Scientist: The target is a bacterial YfcL family protein, and the binder is a nanobody.

Target sequence: MTIHEFEHKLLGLIDAMVATATEDELFAGGYLRGHISLAVARAELEGKTLVRDVKSYVLRSLNEAILEGELSEQDEELVQAMWQRLQQQAEA

Starting design: EVKLVESGGGLVQPGGSLRLSCAASGSIDSLDEMGWYRQTPGKQRDLVADIMRAGLTNYGDSVKGRFTISRDNTKNTVYLQMNSLKPEDTAVYYCYGEDDDDTEYWGQGTQVTVSS

Co-folded model of the target and the binder:
């Protein structure tokens, strides 16, 4: 699976939940969309081609955002849980 | 300067458990990422698990659900709980860390052998 196919699946899963999502799910999905798009853009700029490279850049970007205090503890848990779920669904 | 010291490797029967530890010394607040790689003879090092300072985790596909990584930021120590061990998990396990400047640090490795 290419990094573009991976991104397409991830964003499609986020879009598909909008009609039935709770407010927390809408927040976490929108938050992750930004980090996913940034991670793919970084991977392209650095010549990375593997899905695990995108996953690594997402984790580094989230780590920095969390350490800067962008999210409450509750929102951190929501975002992390959704990120794990999205990865499992995209690679299933 | 950062130094990584592993412990906890050894010989275990299939289905058994081991817990690896790795302590980092030196600049205590410098490591954003800590984790474990493993290597078998004739193969490249493979990611086993890593954990960010904020607690975010990533696992290699072959260990997901069986291994759990954790860290204690107050002790700059990363742990790897390895359950349901298989002969295929036999390898040298290397602790690694990465600081804010993307400098990588590696331990000397600890042998894990899963054999009946």
């Amino acid at each position: 699976m290419t990094i573009h196919e991976f991104e397409h699946k991830l964003l499609g899963l986020i879009d598909a939940m909008v009609a039935t999502a709770t407010e927390d799910e809408l927040f976490a999905g929108g938050y992750l969309r930004g980090h996913i798009s940034l991670a793919v853009a970084r991977a392209e700029l650095e010549g990375k081609t593997l899905v695990r490279d995108v996953k690594s850049y997402v984790l580094r970007s989230l780590n920095e955002a969390i350490l800067e205090g962008e999210l409450s503890e509750q929102d951190e848990e929501l975002v992390q849980a959704m990120w794990q779920r999205l990865q499992q669904q995209a690679e299933a | 300067e950062v130094k990584l010291v592993e412990s906890g490797g050894g010989l275990v029967q299939p289905g058994g458990s081991l817990r690896l530890s790795c302590a980092a010394s030196g600049s205590i607040d410098s490591l954003d990422e800590m984790g474990w790689y493993r290597q078998t003879p004739g193969k490249q090092r493979d990611l086993v698990a890593d954990i960010m300072r904020a607690g975010l985790t990533n696992y290699g596909d072959s260990v997901k659900g069986r291994f759990t990584i954790s860290r204690d930021n107050t002790k700059n120590t990363v742990y790897l709980q390895m359950n349901s061990l298989k002969p295929e998990d036999t390898a040298v396990y290397y602790c690694y860390g990465e600081d804010d400047d993307d400098t990588e640090y590696w331990g000397q490795g600890t042998q894990v052998t899963v054999s009946s």

How does the design sit?

Colleague: The structures and outcomes here are all model predictions, so experiments might disagree. Numbering runs sequentially along each chain, with no antibody scheme.

The binder lays CDR2 against a helical surface. Its M52, R53, A54, L56 and N58 cover the target's stretch from L59 to L67, with L56 also reaching Q80. The binder's E33 in CDR1 and E98 in CDR3 each form a salt bridge with target R60, while its framework K64 lies near a like charge, target K55.

Scientist: Binder A54 nestles against target N63, I66 and L67, and its backbone hydrogen-bonds to N63. Imagine a variant differing only by A54Q. How would its affinity compare?

Colleague: Predicted affinity is far lower, so we keep the starting design. The variant has no reliable placement on the target. Alanine's methyl group probably fits where the loop presses close to the helix, leaving too little room for a long, polar glutamine.

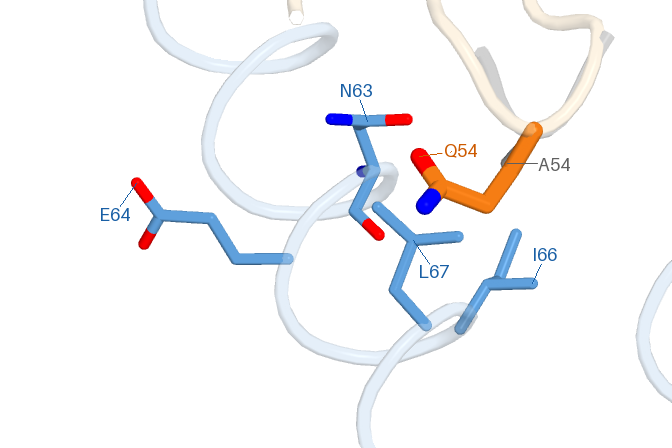
A54Q is laid onto the starting design's pose beside target N63, E64, I66 and L67, with the old side chain gray, the new one orange and target residues blue. Throughout, dashed lines are the polar contacts of just the one model drawn; the discussion ignores those that don't recur across predictions.

Scientist: Binder M52 rests on target L59, R60 and N63. Could M52F give a tighter hold?

Colleague: Yes, the predicted hold is tighter, and this becomes the working design. F52 touches the same residues, and a salt bridge appears elsewhere, between framework D46 and target R52. A flat, rigid ring may cover this patch well, though the gain could also come from how the whole binder settles.

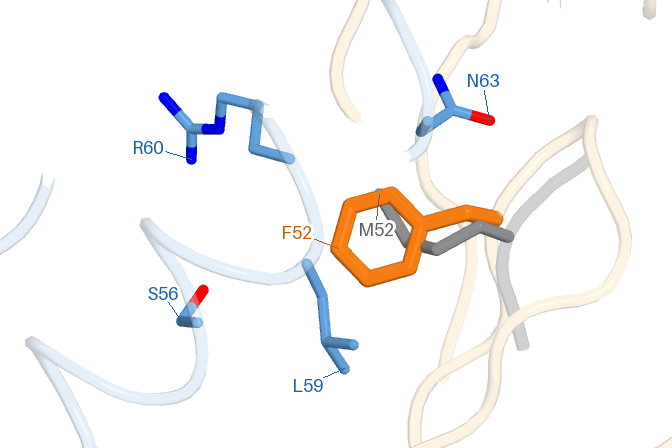
M52F is shown with target S56, L59, R60 and N63.

Scientist: Binder E98 has that salt bridge with target R60. Rate E98R: helps, hurts or neutral?

Colleague: It is predicted to help, and R98 joins the working design. The salt bridge gives way to a pair of nearby positive charges, yet R98 lies against R60. Arginines can stack their flat guanidinium groups, and the binder's E33 may offset the repulsion. That is an inference, since charge alone would suggest the opposite result.

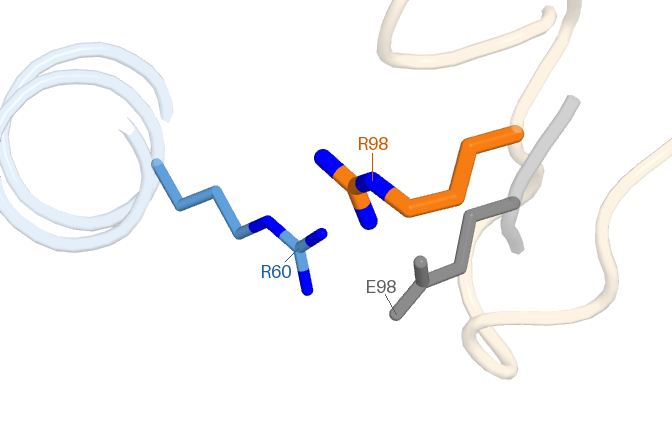
E98R is shown with target R60.

Scientist: Binder D32 in CDR1 only grazes target N63, while F52 covers L59, R60 and N63. How would affinity compare with D32E/F52L?

Colleague: It is computed to be far lower, and neither mutation is kept. E32 gains a hydrogen bond to N63, while L52 keeps L59 and N63 but loses R60. A shorter, branched leucine may leave part of the patch uncovered, but with both changed together, we can't assign the loss to either.

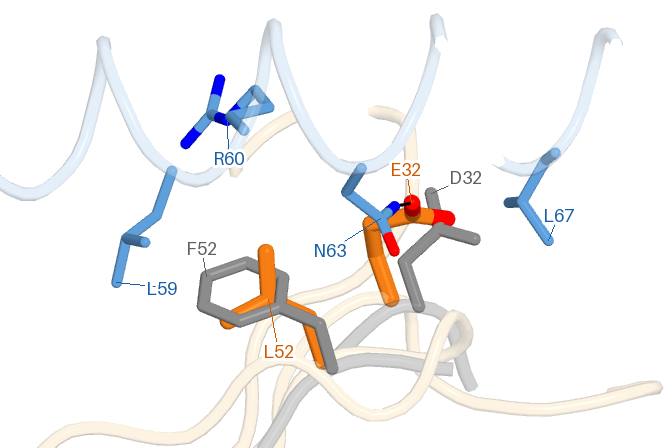
D32E/F52L is shown with target L59, R60, N63 and L67.

Scientist: Binder R98 lies along target R60 despite their shared charge. Could R98Q tighten the hold?

Colleague: No, the modelled hold is looser, so arginine stays. Q98 removes the repulsion and hydrogen-bonds to R60, but no longer packs against it. Both glutamate and glutamine offer a polar bond and fall short of arginine, which suggests that broad side-chain contact matters more here.

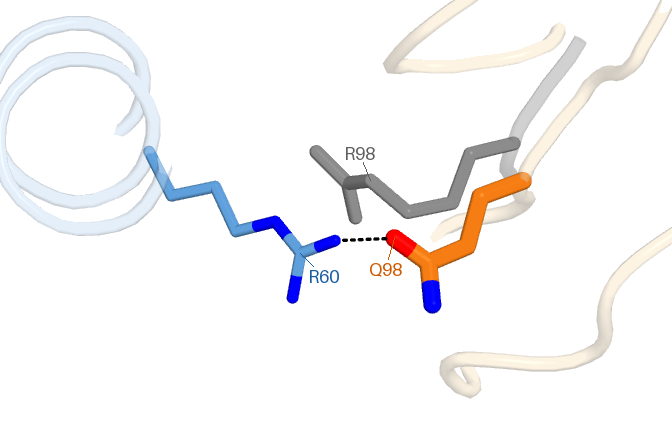
R98Q is shown with target R60.

Scientist: Binder T57 in CDR2 just brushes target L59 and Q84. Does T57Y help, hurt or come out neutral?

Colleague: Neutral, by prediction, and the working design is unchanged. Y57 leans on Q84 and hydrogen-bonds to it through the backbone. This position seems to lie at the rim, where new contacts may barely repay the cost of displacing water.

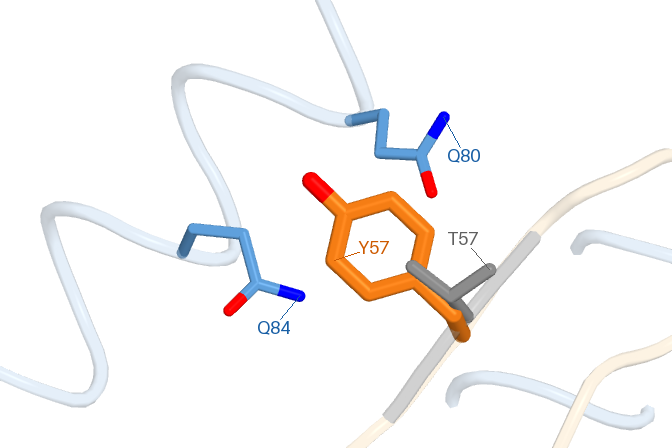
T57Y is shown with target Q80 and Q84.

Scientist: Binder L56 sits among target L59, L62, N63, I66 and Q80, while D102 in CDR3 hardly meets R60. Picture L56W/D102I. How does affinity compare?

Colleague: Predicted affinity falls sharply, and the pair is dropped. The model cannot place this variant with confidence. Tryptophan might overfill the leucine's hollow, or losing an acid near R60 might matter, and this variant doesn't separate the two.

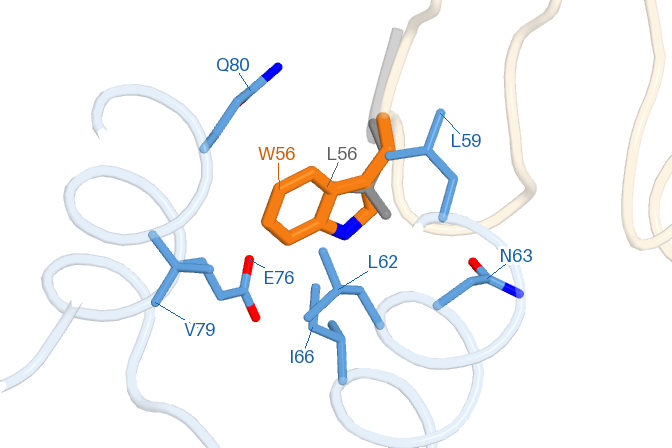
The L56W mutation is shown with target L59, L62, N63, I66, E76, V79 and Q80.

Scientist: Take that same leucine, with target L59, L62 and I66 around it. Could L56Q alone give a tighter hold?

Colleague: No, a far looser one is predicted, so L56 stays. Again there is no dependable bound arrangement to inspect. Glutamine is close to leucine in size, but its amide would probably give up water in a largely greasy hollow without finding enough partners.

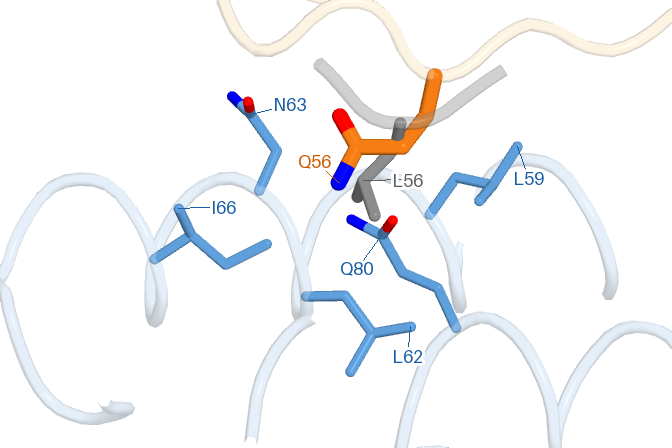
L56Q is shown with target L59, L62, N63, I66 and Q80.

Scientist: And how do you rate L56F, in that same hollow?

Colleague: It hurts badly in the prediction and is not kept. The binder's placement is uncertain here too. Phenylalanine is hydrophobic, so being nonpolar is apparently not enough, and the site seems to need something like leucine's size and branched shape.

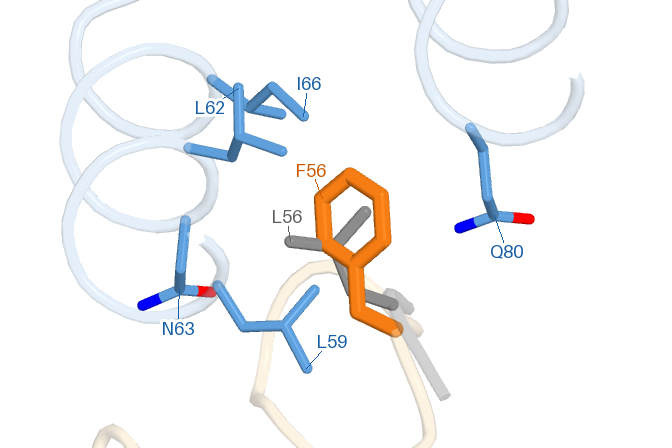
L56F is shown with target L59, L62, N63, I66 and Q80.

Scientist: Binder F52 lies over target L59, R60 and N63, and T57 skims L59 and Q84. What would F52M/T57F do to affinity?

Colleague: It is expected to be lower, so the working design stands. M52 keeps the same partners. F57 meets target Q80 and makes a backbone hydrogen bond to Q84, while binder N58 loses its contact with L59. Undoing the earlier M52F gain could account for this, but so could a shift of the loop around F57.

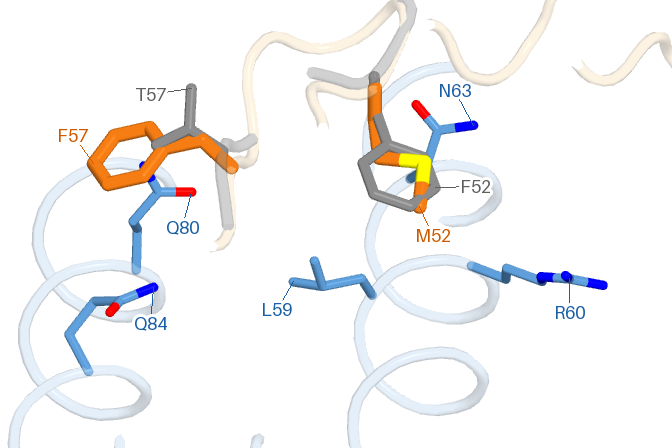
F52M/T57F is shown with target L59, R60, N63, Q80 and Q84.

Scientist: Next to that lightly touching T57, binder N58 rests against target L59. Could T57I/N58L tighten the hold?

Colleague: Yes, the predicted hold is far tighter, and both mutations enter the working design. I57 only brushes L59, while L58 lies against target K55 and S56. Elsewhere, framework L47 now meets target R52, and the backbone of binder R53 hydrogen-bonds to N63.

Leucine may suit the hydrocarbon stem of K55, and the β-branched isoleucine may steady the binder's strand. The binder seems to seat better overall, but the credit belongs to the pair.

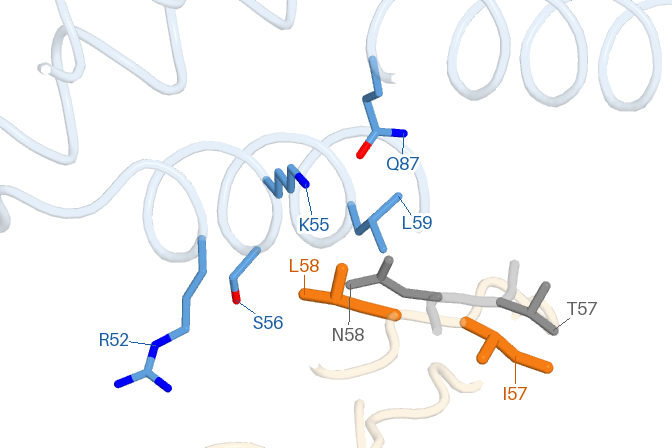
T57I/N58L is shown with target R52, K55, S56, L59 and Q87.

Scientist: In CDR3, binder R98 lies against target R60, and D102 scarcely reaches it. Rate R98I/D102E.

Colleague: The prediction is that it hurts, and we keep neither. I98 makes only a glancing contact with R60, and E102 has no lasting contact with the target. Isoleucine may be too short to lie along R60 as arginine does, though this pair alone cannot establish that.

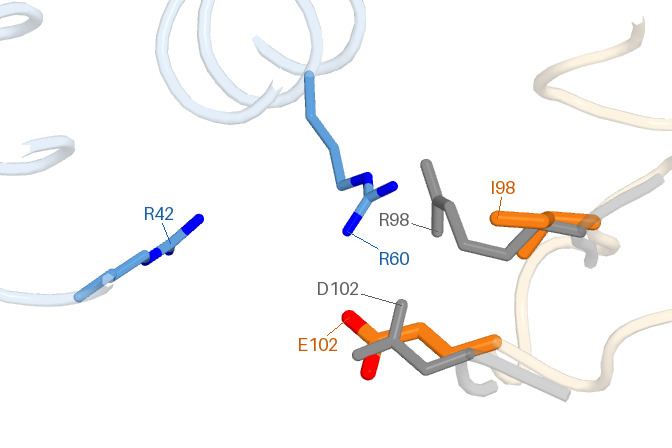
R98I/D102E is shown with target R42 and R60.

Scientist: Binder L58 now rests on target K55 and S56. Imagine L58P as the only difference. How would affinity compare?

Colleague: Predicted affinity is comparable, and leucine stays. P58 settles against target L59 instead. The binder loses the contact of L47 with target R52 and the backbone bond from R53 to N63. In exchange, its R45 backbone hydrogen-bonds to target R52, and target R60 gains a hydrogen bond from Y96 and a salt bridge from D102. These changes seem to balance, so leucine's particular contacts are not indispensable.

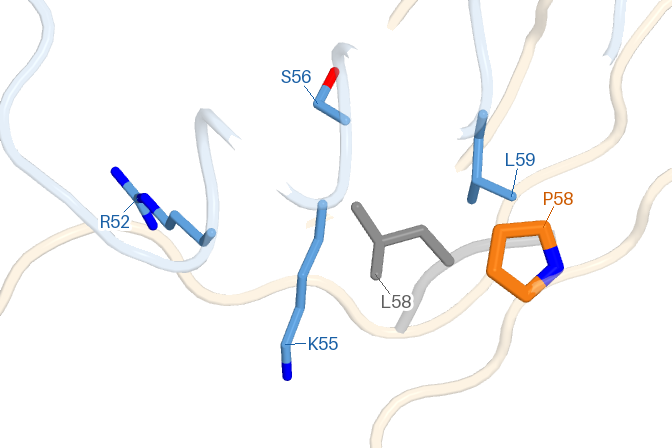
L58P is shown with target R52, K55, S56 and L59.

Scientist: Binder L56 still sits among target L59, L62, N63, I66 and Q80. Could L56W by itself give this working design a tighter hold?

Colleague: No, the computed hold is far looser, and L56 is retained. This time the variant can be placed. W56 touches L59, L62, I66 and Q80 and reaches V79, but loses N63, while binder A54 comes away from L67. The large ring probably props the loop off the helix. Tryptophan alone is enough for a large predicted loss, so the earlier pair's result need not involve D102I.

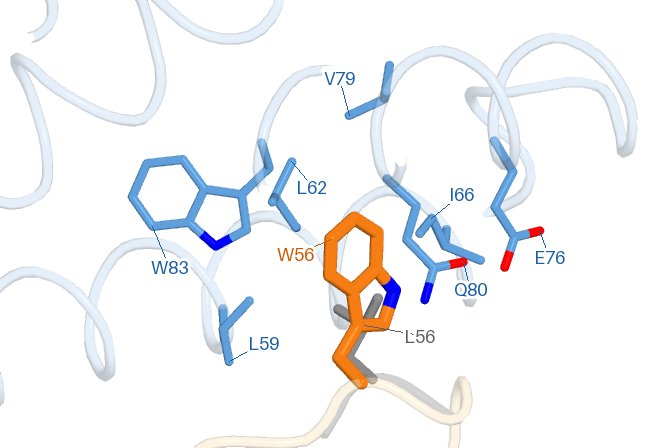
L56W is shown with target L59, L62, I66, E76, V79, Q80 and W83.

Scientist: Binder D102 has just a faint contact with target R60. Is D102E alone helpful, harmful or neutral?

Colleague: It is modelled as neutral and isn't carried forward. The longer E102 forms a salt bridge with R60 but also approaches target E64, so attraction and repulsion may cancel. This points to R98I as the likely cause of the loss with R98I/D102E.

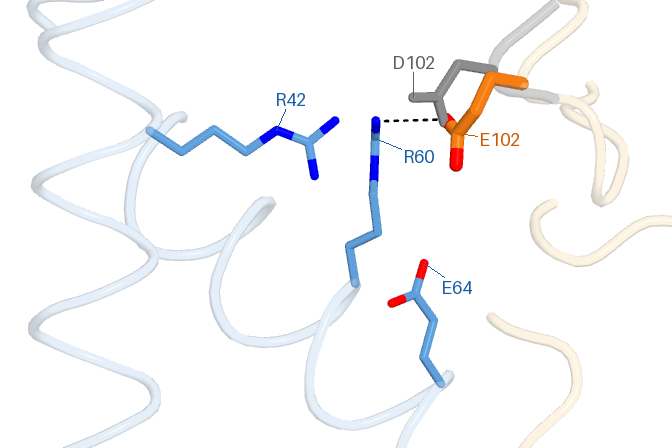
D102E is shown with target R42, R60 and E64.

Scientist: Binder F52 still covers target L59, R60 and N63. With I57 and L58 in place, how would affinity compare after F52M?

Colleague: It is predicted to be roughly unchanged, so we keep F52. Methionine touches the same residues, and binder Y96 gains a hydrogen bond to R60. Phenylalanine's early advantage therefore seems to depend on its surroundings, and either side chain can cover this patch in the working design.

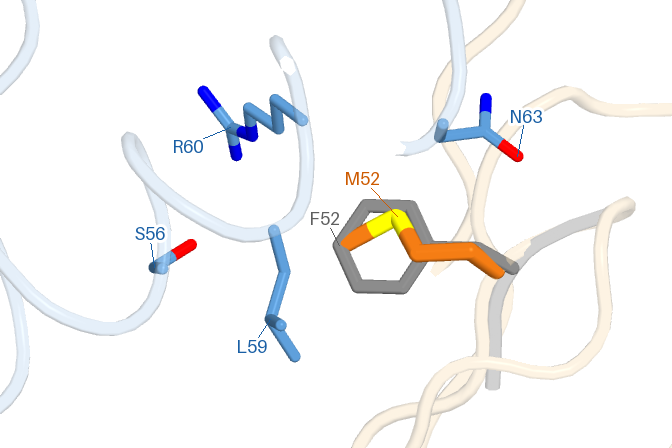
F52M is shown with target S56, L59, R60 and N63.

Scientist: Which design comes out best overall?

Colleague: The one carrying M52F/T57I/N58L/E98R. It is predicted to bind far better than the starting design, and its interface is modelled with confidence.

Final design: EVKLVESGGGLVQPGGSLRLSCAASGSIDSLDEMGWYRQTPGKQRDLVADIFRAGLILYGDSVKGRFTISRDNTKNTVYLQMNSLKPEDTAVYYCYGRDDDDTEYWGQGTQVTVSS

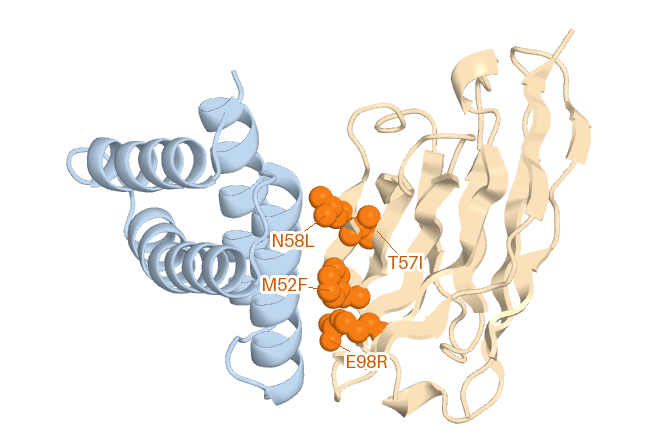
The whole final complex has the target in pale blue and the binder in pale orange, with side chains that differ from the start as orange spheres.

Scientist: So what does this target want from a binder?

Colleague: The predictions favor CDR2 lying close against the helix that carries target L59, L62, N63, I66 and L67. They favor leucine at binder position 56 and a small alanine at 54, with the backbones of R53 and A54 hydrogen-bonding to N63. Position 52 suits a nonpolar side chain that spans target L59, R60 and N63, either phenylalanine or, in the later setting, methionine. Isoleucine at 57 with leucine at 58 gives the largest predicted gain, and proline serves about as well at 58.

Around target R60, the predictions favor a long arginine at binder position 98. The final design also has E33 bridging to R60, and framework D46 and L47 meeting target R52, although none of these was varied.

They disfavor glutamine at 54, an aromatic ring or polar amide at 56, and the shorter side chains tried at 98. They also give little reason to chase extra polar bonds at the rim, since those from Y57 and E102 bring no clear gain in predicted binding.